# Redesigning a minibinder for a Cytophagales cAMP-binding domain

The target is a cAMP-binding domain from Cytophagales, belonging to a CRP protein or a regulatory subunit of a cAMP-dependent protein kinase.

Target sequence: MTNAIFYQFLQRFCPFTETESDALFALFEPLAAGRKQHLQQEGDRVERVYFVQSGVLRGYYLKEGEEITSNFYFGPTLTGDVVALREKTTTRLNIQVIEEGILWQARLAQIDELSEQYPIMYRLFMVFFERLYAFNHKRQLSFIYDTPTERYLKLFAERPKVIAQIPQHYIASYLGIKPESLSRIRKRIMHE

The site is a largely helical surface near its C-terminus, where hydrophobic side chains lie among charged ones. The binder has 63 residues, so all higher residue numbers belong to the target.

Starting binder: SKKSEDYQTIEDLEQALSTGQGMLAYVQAKGDPEDANIIRMLKERVESFKEQLPAAKRAAAAQ

Backbone model:
């Protein structure tokens, strides 16, 4: 089992040594989940964070049976419901496999214990949460200020992999519009 | 964001470039001055794809 992808991923946030990376990754264990299976569902008591080494996941919430897609996770990346984990509450976030890949899971409590030995972990948390806040803030502003067409165009400009790889109905859910509305937007832009 | 490694083939990168160019043309044709920011964002993405494509072709030709 290789740590090279995990080590390289960590460098995107802060300069982990190989020793620090190996210590953190030792807390992770393989997770088997096929296409459309869930890593977690609304109502679960959550204890774990996930490393997506490869593959694609979707995060979504349910409101009266309607799926509201909150994000897409393209490996390599980390995901989980950190608020529910920190508050020790049940989660509302469904995390589902869209494209199979290599998945890992670790208990947040063990990661917290490790951070006492490796202060770089606090820097990782700070950078990760700062970027998460910025992402969510931009998304919030897009629903306040942008039309659906503008949100679609900005989504391509910022995250072209979503447009290229994600099924249209999940993209529509992520943009807060019906699939038919997305189809009309796409046709208008591409002169179809 | 680093898009080139996530596009597994030159064809995927060419398709993304074509899509971005089409979107840019659409927005520019509308001529709405309030679209300045999205035009800038699309231009930056298109330029990024243009820069990545020759490097991807050279890498494929080498190995």
């Amino acid at each position: 089992m290789t740590n090279a992808i995990f080590y390289q991923f960590l460098q995107r946030f802060c300069p982990f040594t190989e020793t620090e990376s190996d210590a953190l990754f030792a807390l992770f264990e393989p997770l088997a989940a096929g296409r459309k299976q869930h890593l977690q569902q609304e109502g679960d008591r959550v204890e774990r964070v996930y490393f997506v080494q490869s593959g694609v996941l979707r995060g979504y919430y349910l409101k009266e049976g309607e799926e509201i897609t909150s994000n897409f996770y393209f490996g390599p990346t980390l995901t989980g419901d950190v608020v529910a984990l920190r508050e020790k509450t049940t989660t509302r976030l469904n995390i589902q496999v869209i494209e199979e890949g290599i998945l890992w899971q670790a208990r947040l409590a063990q990661i917290d214990e490790l951070s006492e030995q490796y202060p770089i972990m606090y820097r990782l948390f700070m950078v990760f949460f700062e970027r998460l806040y910025a992402f969510n803030h931009k998304r919030q502003l897009s629903f306040i200020y942008d039309t659906p067409t503008e949100r679609y165009l900005k989504l391509f400009a910022e995250r072209p992999k979503v447009i290229a790889q994600i099924p249209q109905h999940y993209i529509a859910s992520y943009l807060g519009i019906k699939p038919e509305s997305l189809s009309r937007i796409r046709k208008r832009i591409m002169h179809e | 964001s680093k898009k080139s490694e996530d596009y597994q083939t030159i064809e995927d990168l060419e398709q993304a470039l074509s899509t971005g160019q089409g979107m840019l043309a659409y927005v520019q044709a509308k001529g709405d001055p309030e679209d300045a920011n999205i035009i800038r964002m699309l231009k930056e993405r298109v330029e990024s794809f243009k820069e990545q494509l020759p490097a991807a072709k050279r890498a494929a030709a080498a190995q």

The binder's first helix lays Thr19, Met23 and Tyr26 on a patch that includes Leu153, Phe156 and Ile189. Its second contributes Ile38, Met41, Arg45 and Phe49, along the target from Leu153 to Pro160. All structures and outcomes here are computed predictions about this interface, not measurements. Each design is made from, and compared with, the best design so far.

## Design 1: Tyr26Glu and Leu42Glu

Tyr26Glu with Leu42Glu is predicted to be severely damaging, and no reliable complex emerges. Tyr26 had packed against the target's Arg188 and Ile189, while Leu42 grazed Leu153, Phe156 and Ala157. Carboxylates probably suit neither of these largely nonpolar surroundings.

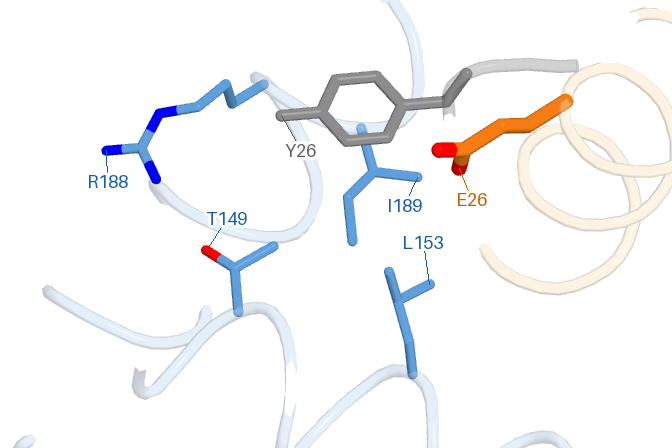
Tyr26Glu near Arg188 and Ile189, with the old side chain gray, the new one orange and target residues blue. Only one of the repeated predictions is pictured each time, with dashes for its possible hydrogen bonds; the discussion ignores those that don't recur across predictions.

## Design 2: Ala16Ile and Met23Leu

With Ala16Ile and Met23Leu, the design ranks far worse. Ile16 reaches Phe156, Ile163 and Ala164, where alanine only brushed Phe156. Leu23 retains methionine's partners, Tyr152, Leu153, Phe156 and Ile189. Although Met41 loses Lys154, the contacts do not explain so large a decline.

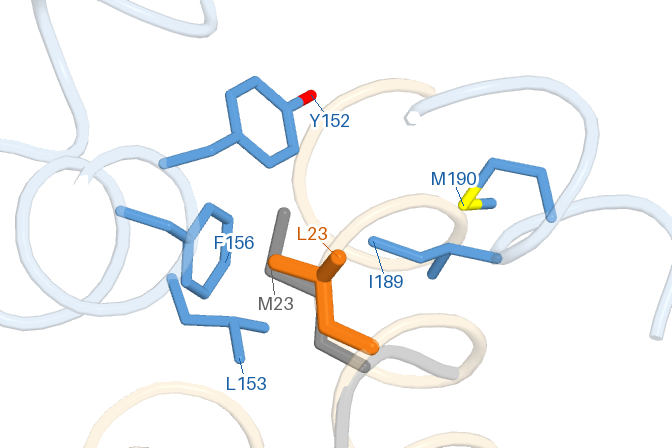
Met23Leu beside the target's Tyr152, Leu153, Phe156 and Ile189.

## Design 3: Lys3Glu and Met23Trp

Lys3Glu and Met23Trp make the modelled interface deteriorate sharply. Position 3 has no lasting target contact either way. Trp23 adds Met190 to methionine's partners, but the binder shifts, parting Tyr26 from Arg188 and Ile38 from Lys154. The rigid indole may not fit the original arrangement.

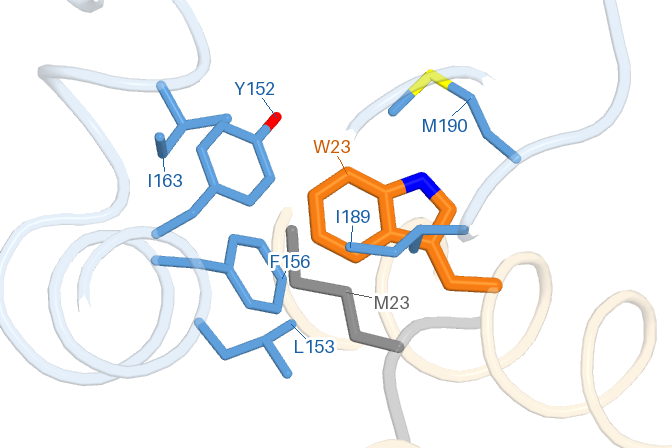
Met23Trp among the target's Tyr152, Leu153, Phe156, Ile189 and Met190.

## Design 4: Met23Asn and Met41Trp

Combining Met23Asn and Met41Trp leaves the binder much less likely to bind, by the model, with no dependable placement. Asparagine brings a polar amide to a hydrophobic patch. Tryptophan adds bulk where Met41 lay along Lys154, Ala157 and Glu158. Either could be responsible.

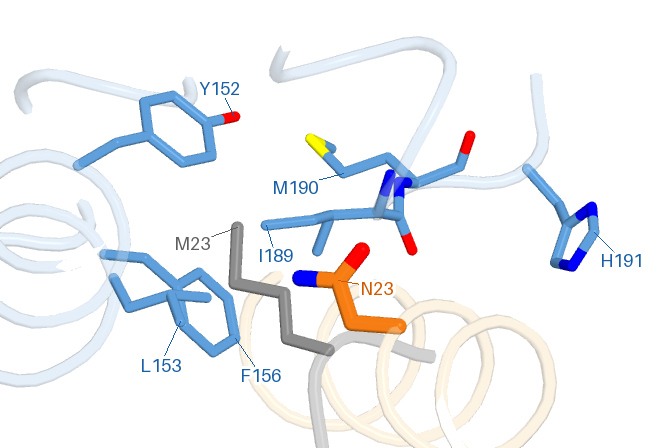
Met23Asn with the target's Tyr152, Leu153, Phe156 and Ile189.

## Design 5: Ala16Pro and Tyr26His

The Ala16Pro, Tyr26His design ranks worse. Position 16 still skims Phe156, and His26 still meets Arg188 and Ile189. Proline may strain the first helix, and histidine offers a smaller, more polar ring.

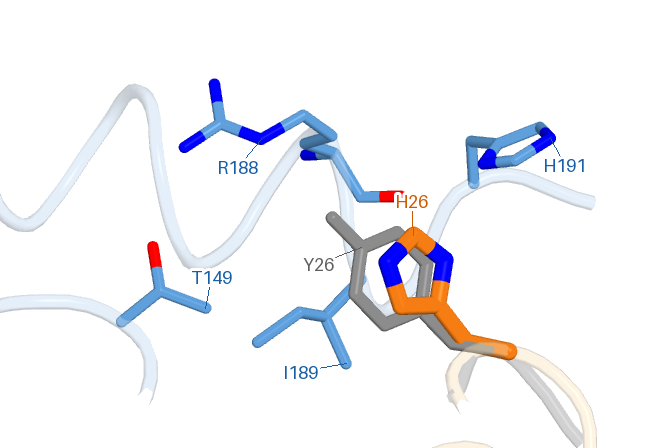
Tyr26His next to the target's Arg188 and Ile189.

## Design 6: Lys3Asn and Tyr7Trp

Lys3Asn with Tyr7Trp is predicted to be advantageous. In the binder's N-terminal loop, Trp7 packs against Pro160, Lys161 and Ala164, which tyrosine only grazed. Asp6 gains a backbone hydrogen bond to Lys161, and Tyr26 reaches Glu192. Since position 3 remains free of steady contacts, closer aromatic packing is a plausible explanation, though untested alone. Both mutations are carried forward.

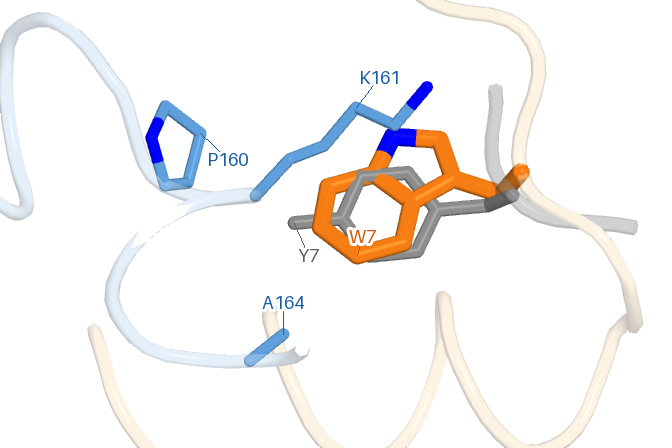
Tyr7Trp beside the target's Pro160, Lys161 and Ala164.

## Design 7: Glu5Asn and Gly20Pro

After Glu5Asn and Gly20Pro, the design ranks far worse and has no trustworthy docked structure. Glu5 had rested on Pro160 and Lys161, and Gly20 lay just within reach of Phe156. Proline lacks a backbone amide hydrogen and could distort the first helix, while asparagine shortens and neutralizes the loop side chain.

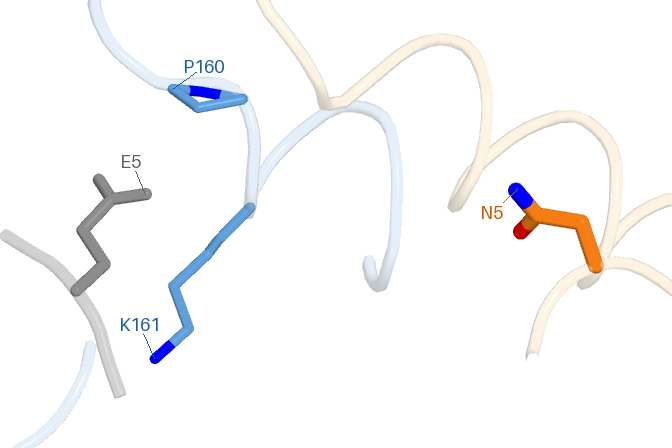
Glu5Asn, laid onto the earlier design's pose, near the target's Pro160 and Lys161.

## Design 8: Glu5Tyr and Leu42Phe

Glu5Tyr and Leu42Phe are predicted to be highly damaging, and the complex cannot be placed with confidence. Tyrosine removes the negative charge beside Lys161. Leu42's light contact with Leu153, Phe156 and Ala157 need not mean there is room for a ring.

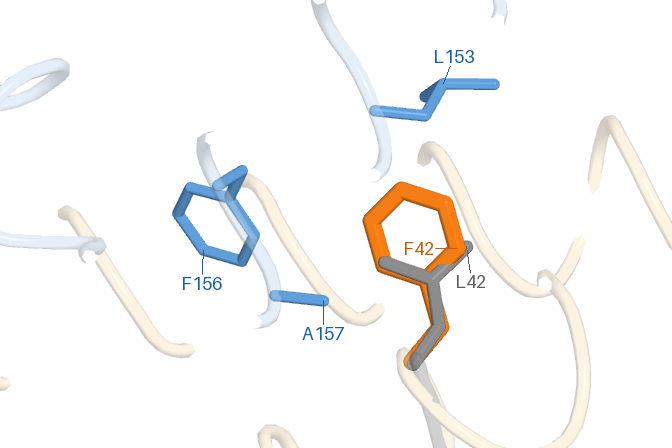
Leu42Phe, laid onto the earlier design's pose, facing the target's Leu153, Phe156 and Ala157.

## Design 9: Ala16Asn and Arg45Phe

The modelled interface deteriorates greatly with Ala16Asn and Arg45Phe. Arg45 had hydrogen-bonded to the backbone of Ala157 and Glu158, which phenylalanine's side chain cannot do. In a shifted complex, Phe45 lies on Leu153, Lys154 and Ala157, Asn16 meets Pro160 instead of Phe156, and Trp7 loses Lys161 and Ala164. Arginine's bonds may help hold the binder in register.

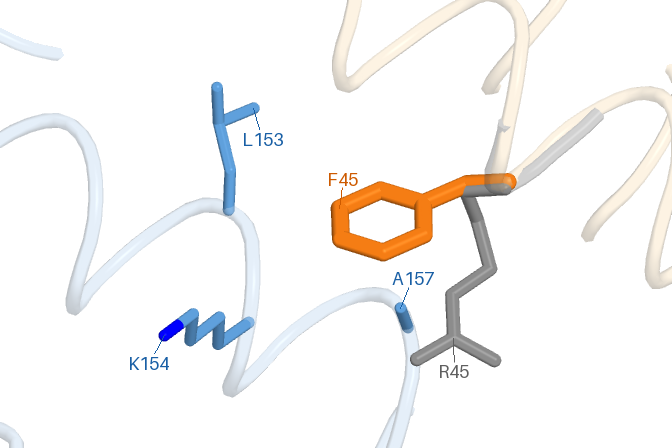
Arg45Phe, with the old binder laid onto the new pose, near the target's Leu153, Lys154 and Ala157.

## Design 10: Thr19Met and Met23Tyr

Thr19Met plus Met23Tyr ranks worse. Met19 stays on Phe156, and Tyr23 keeps methionine's partners while adding a hydrogen bond to Tyr152. The contacts leave the decline unexplained, but they show that an extra hydrogen bond does not guarantee a gain.

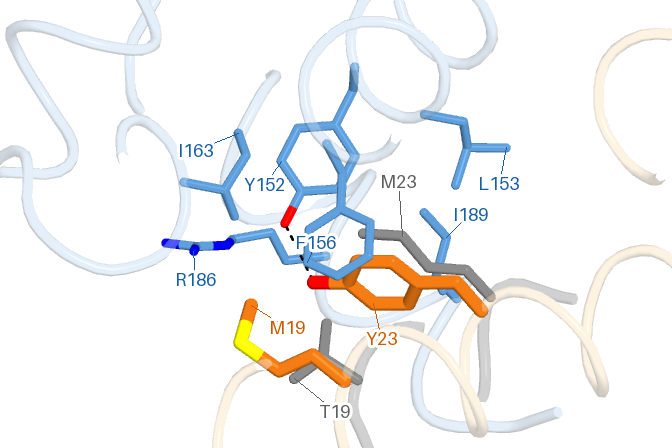
Met23Tyr and Thr19Met around the target's Tyr152, Leu153, Phe156 and Ile189.

## Design 11: Asn37Phe and Leu42Ile

Carrying Asn37Phe and Leu42Ile, the binder is far less likely to bind, by the model. Asn37 had brushed Lys154, whereas Phe37 finds no steady partner. Ile42 packs on Leu153 alone, and Tyr26 loses Glu192. An unused hydrophobic ring and a β-branched residue in the second helix may each carry a cost.

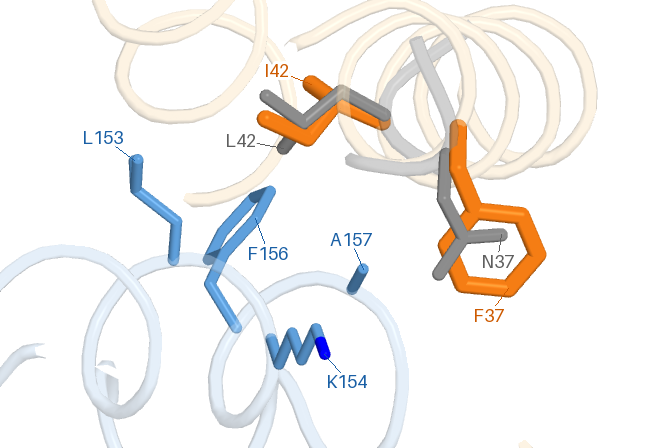
Leu42Ile and Asn37Phe near the target's Leu153, Lys154, Phe156 and Ala157.

## Design 12: Trp7Ala and Met23Val

Trp7Ala together with Met23Val ranks far worse, yielding no convincing complex. Both shrink a contacting side chain, probably stripping packing from two places at once: around Pro160 and around Phe156.

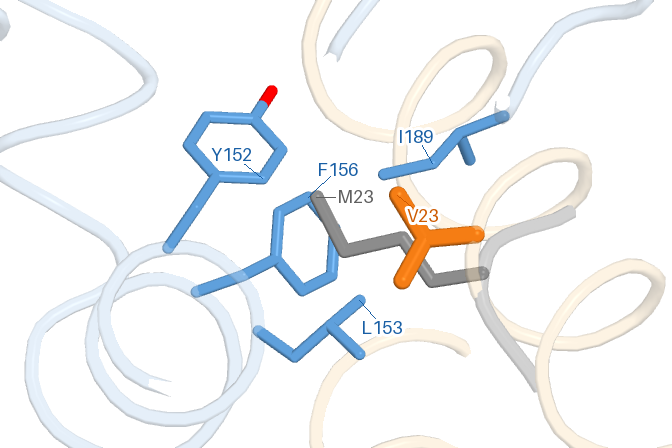
Met23Val opposite the target's Tyr152, Leu153, Phe156 and Ile189.

## Design 13: Tyr26Asp and Leu42Lys

Heavy damage is predicted for Tyr26Asp and Leu42Lys, and the binder's position becomes uncertain. Aspartate cannot reproduce the ring's packing on Arg188, Ile189 and Glu192. Lysine, like glutamate earlier, puts a charge near Leu153 and Phe156, where shedding its water is probably costly.

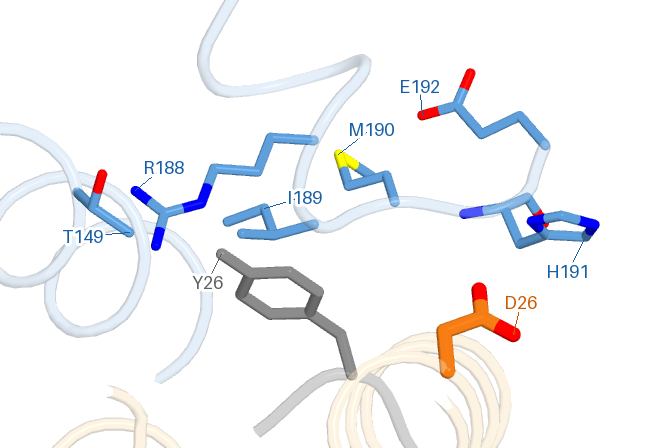
Tyr26Asp near the target's Arg188, Ile189 and Glu192.

## Design 14: Tyr26Arg and Ile38Tyr

Tyr26Arg and Ile38Tyr cause a steep deterioration of the modelled interface, leaving no reliable arrangement. Arginine replaces the ring with a positive charge near Arg188, and tyrosine may crowd the spot where Ile38 met Leu153 and Lys154.

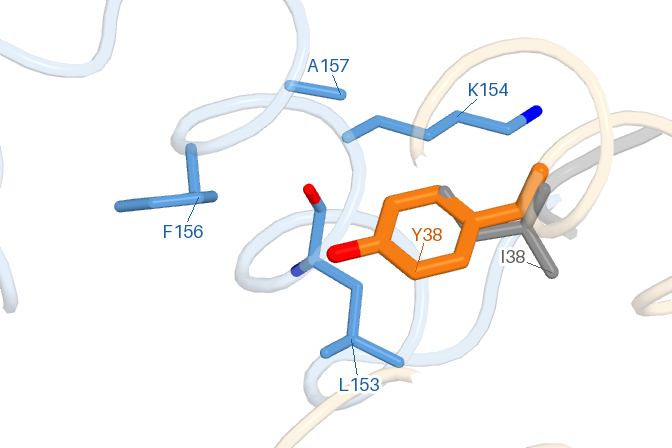
Ile38Tyr, laid onto the earlier design's pose, beside the target's Leu153 and Lys154.

## Design 15: Asp6Asn and Phe49Tyr

The design with Asp6Asn and Phe49Tyr ranks far worse. Asn6 preserves the backbone hydrogen bond to Lys161 but lacks aspartate's charge. Tyr49 keeps Pro160 and loses Phe156, while Trp7 loses Lys161. The added hydroxyl may disturb a snug nonpolar contact.

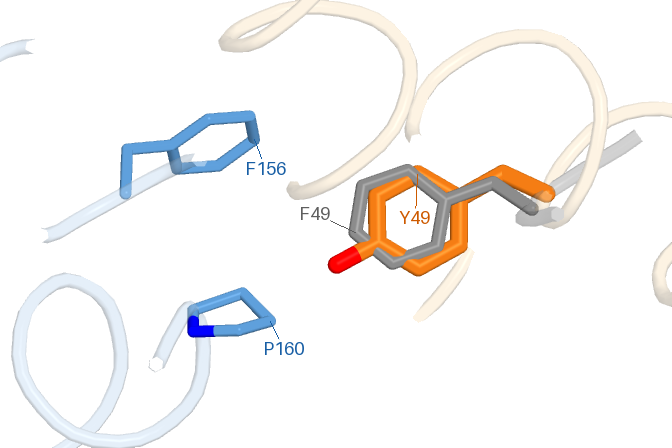
Phe49Tyr by the target's Phe156 and Pro160.

## Design 16: Trp7Phe and Tyr26Trp

With Trp7Phe and Tyr26Trp, the modelled interface improves. Phe7 still covers Pro160, Lys161 and Ala164. Trp26 keeps Arg188 and Ile189, exchanges Glu192 for Thr149, and hydrogen-bonds to Arg188's backbone, a role suited to the indole NH. The binder's Ser4 now hydrogen-bonds to the backbone of Phe74 and Pro76. Either mutation could account for the gain, and both are carried forward.

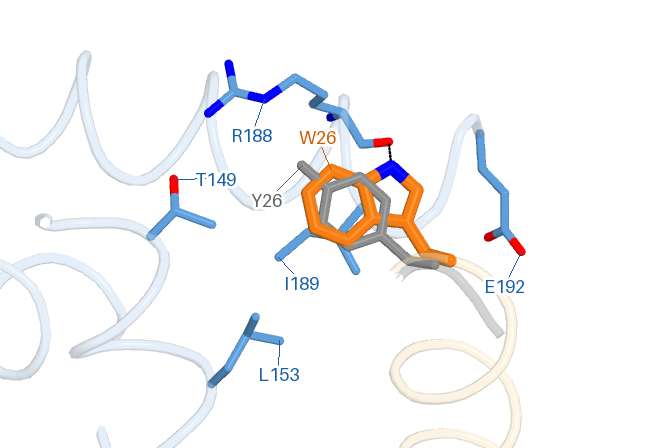
Tyr26Trp among the target's Thr149, Arg188 and Ile189.

## Design 17: Glu5Gln and Leu42Ile

Glu5Gln with Leu42Ile is predicted to be damaging. By now Glu5 packs on Phe74 and Lys161 and forms a salt bridge with Arg159. Neutral Gln5 gives up that bridge and hydrogen-bonds to Lys161's backbone, while Ser4 loses its bonds to Phe74 and Pro76. The charge may anchor the loop, although Ile42, again packing only on Leu153, could also contribute.

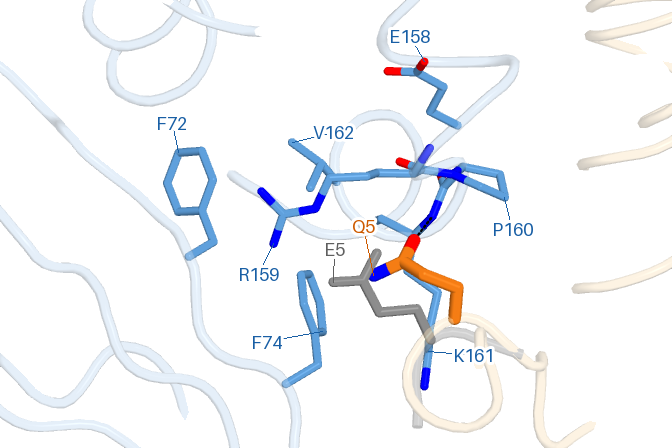
Glu5Gln near the target's Phe74, Arg159, Pro160 and Lys161.

## Design 18: Ala16Ile and Met23Ile

Ala16Ile paired with Met23Ile ranks far worse. Ile16 packs on Phe156 and Pro160, but Ile23 reaches only Phe156 and Ile189, abandoning Tyr152, Leu153 and Met190. Ser4 also loses its bond to Pro76. Methionine's flexible, unbranched chain may fit this patch better than any replacement tried.

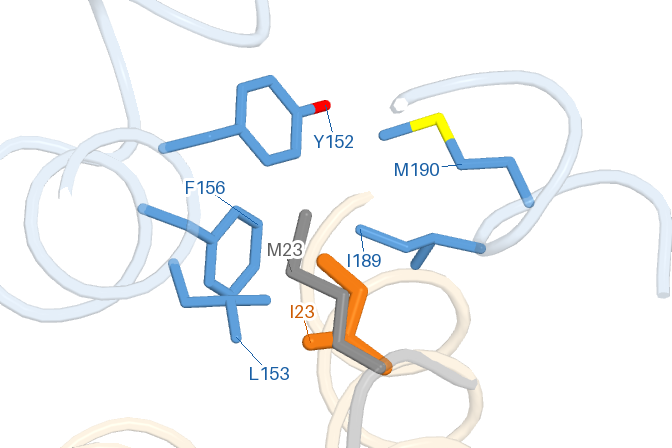
Met23Ile with the target's Tyr152, Leu153, Phe156, Ile189 and Met190.

## The final design

Design 16 is the best overall. It carries Lys3Asn, Tyr7Phe and Tyr26Trp, ranks far better than the start, and has a confidently predicted interface.

Final binder: SKNSEDFQTIEDLEQALSTGQGMLAWVQAKGDPEDANIIRMLKERVESFKEQLPAAKRAAAAQ

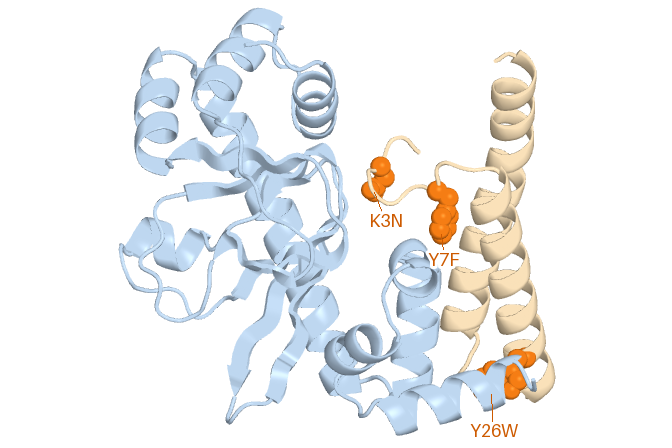
The final complex, with the target pale blue, the binder pale orange and side chains that differ from the start as orange spheres.

## What this target wants

Because the mutations came in pairs, preferences at single positions are inferences. At the hydrophobic centre, the predictions favor methionine at binder position 23, with Thr19 and Phe49 flanking the target's Phe156 and Leu42 nearby. At the edges they favor aromatic rings: tryptophan at 26 against Arg188 and Ile189, and phenylalanine or tryptophan at 7 against Pro160, Lys161 and Ala164.

On the second helix, the favored design keeps aliphatic Ile38 and Met41 along Lys154, and Arg45 as a donor to the target's backbone. In the loop, it pairs an acidic residue at 5 with Arg159 and lets Ser4 bond to the backbone of Phe74 and Pro76.

The predictions disfavor charges at 26 or 42, proline in the first helix, and replacing Ala16, Met23 or Leu42, even when the newcomer makes more contacts.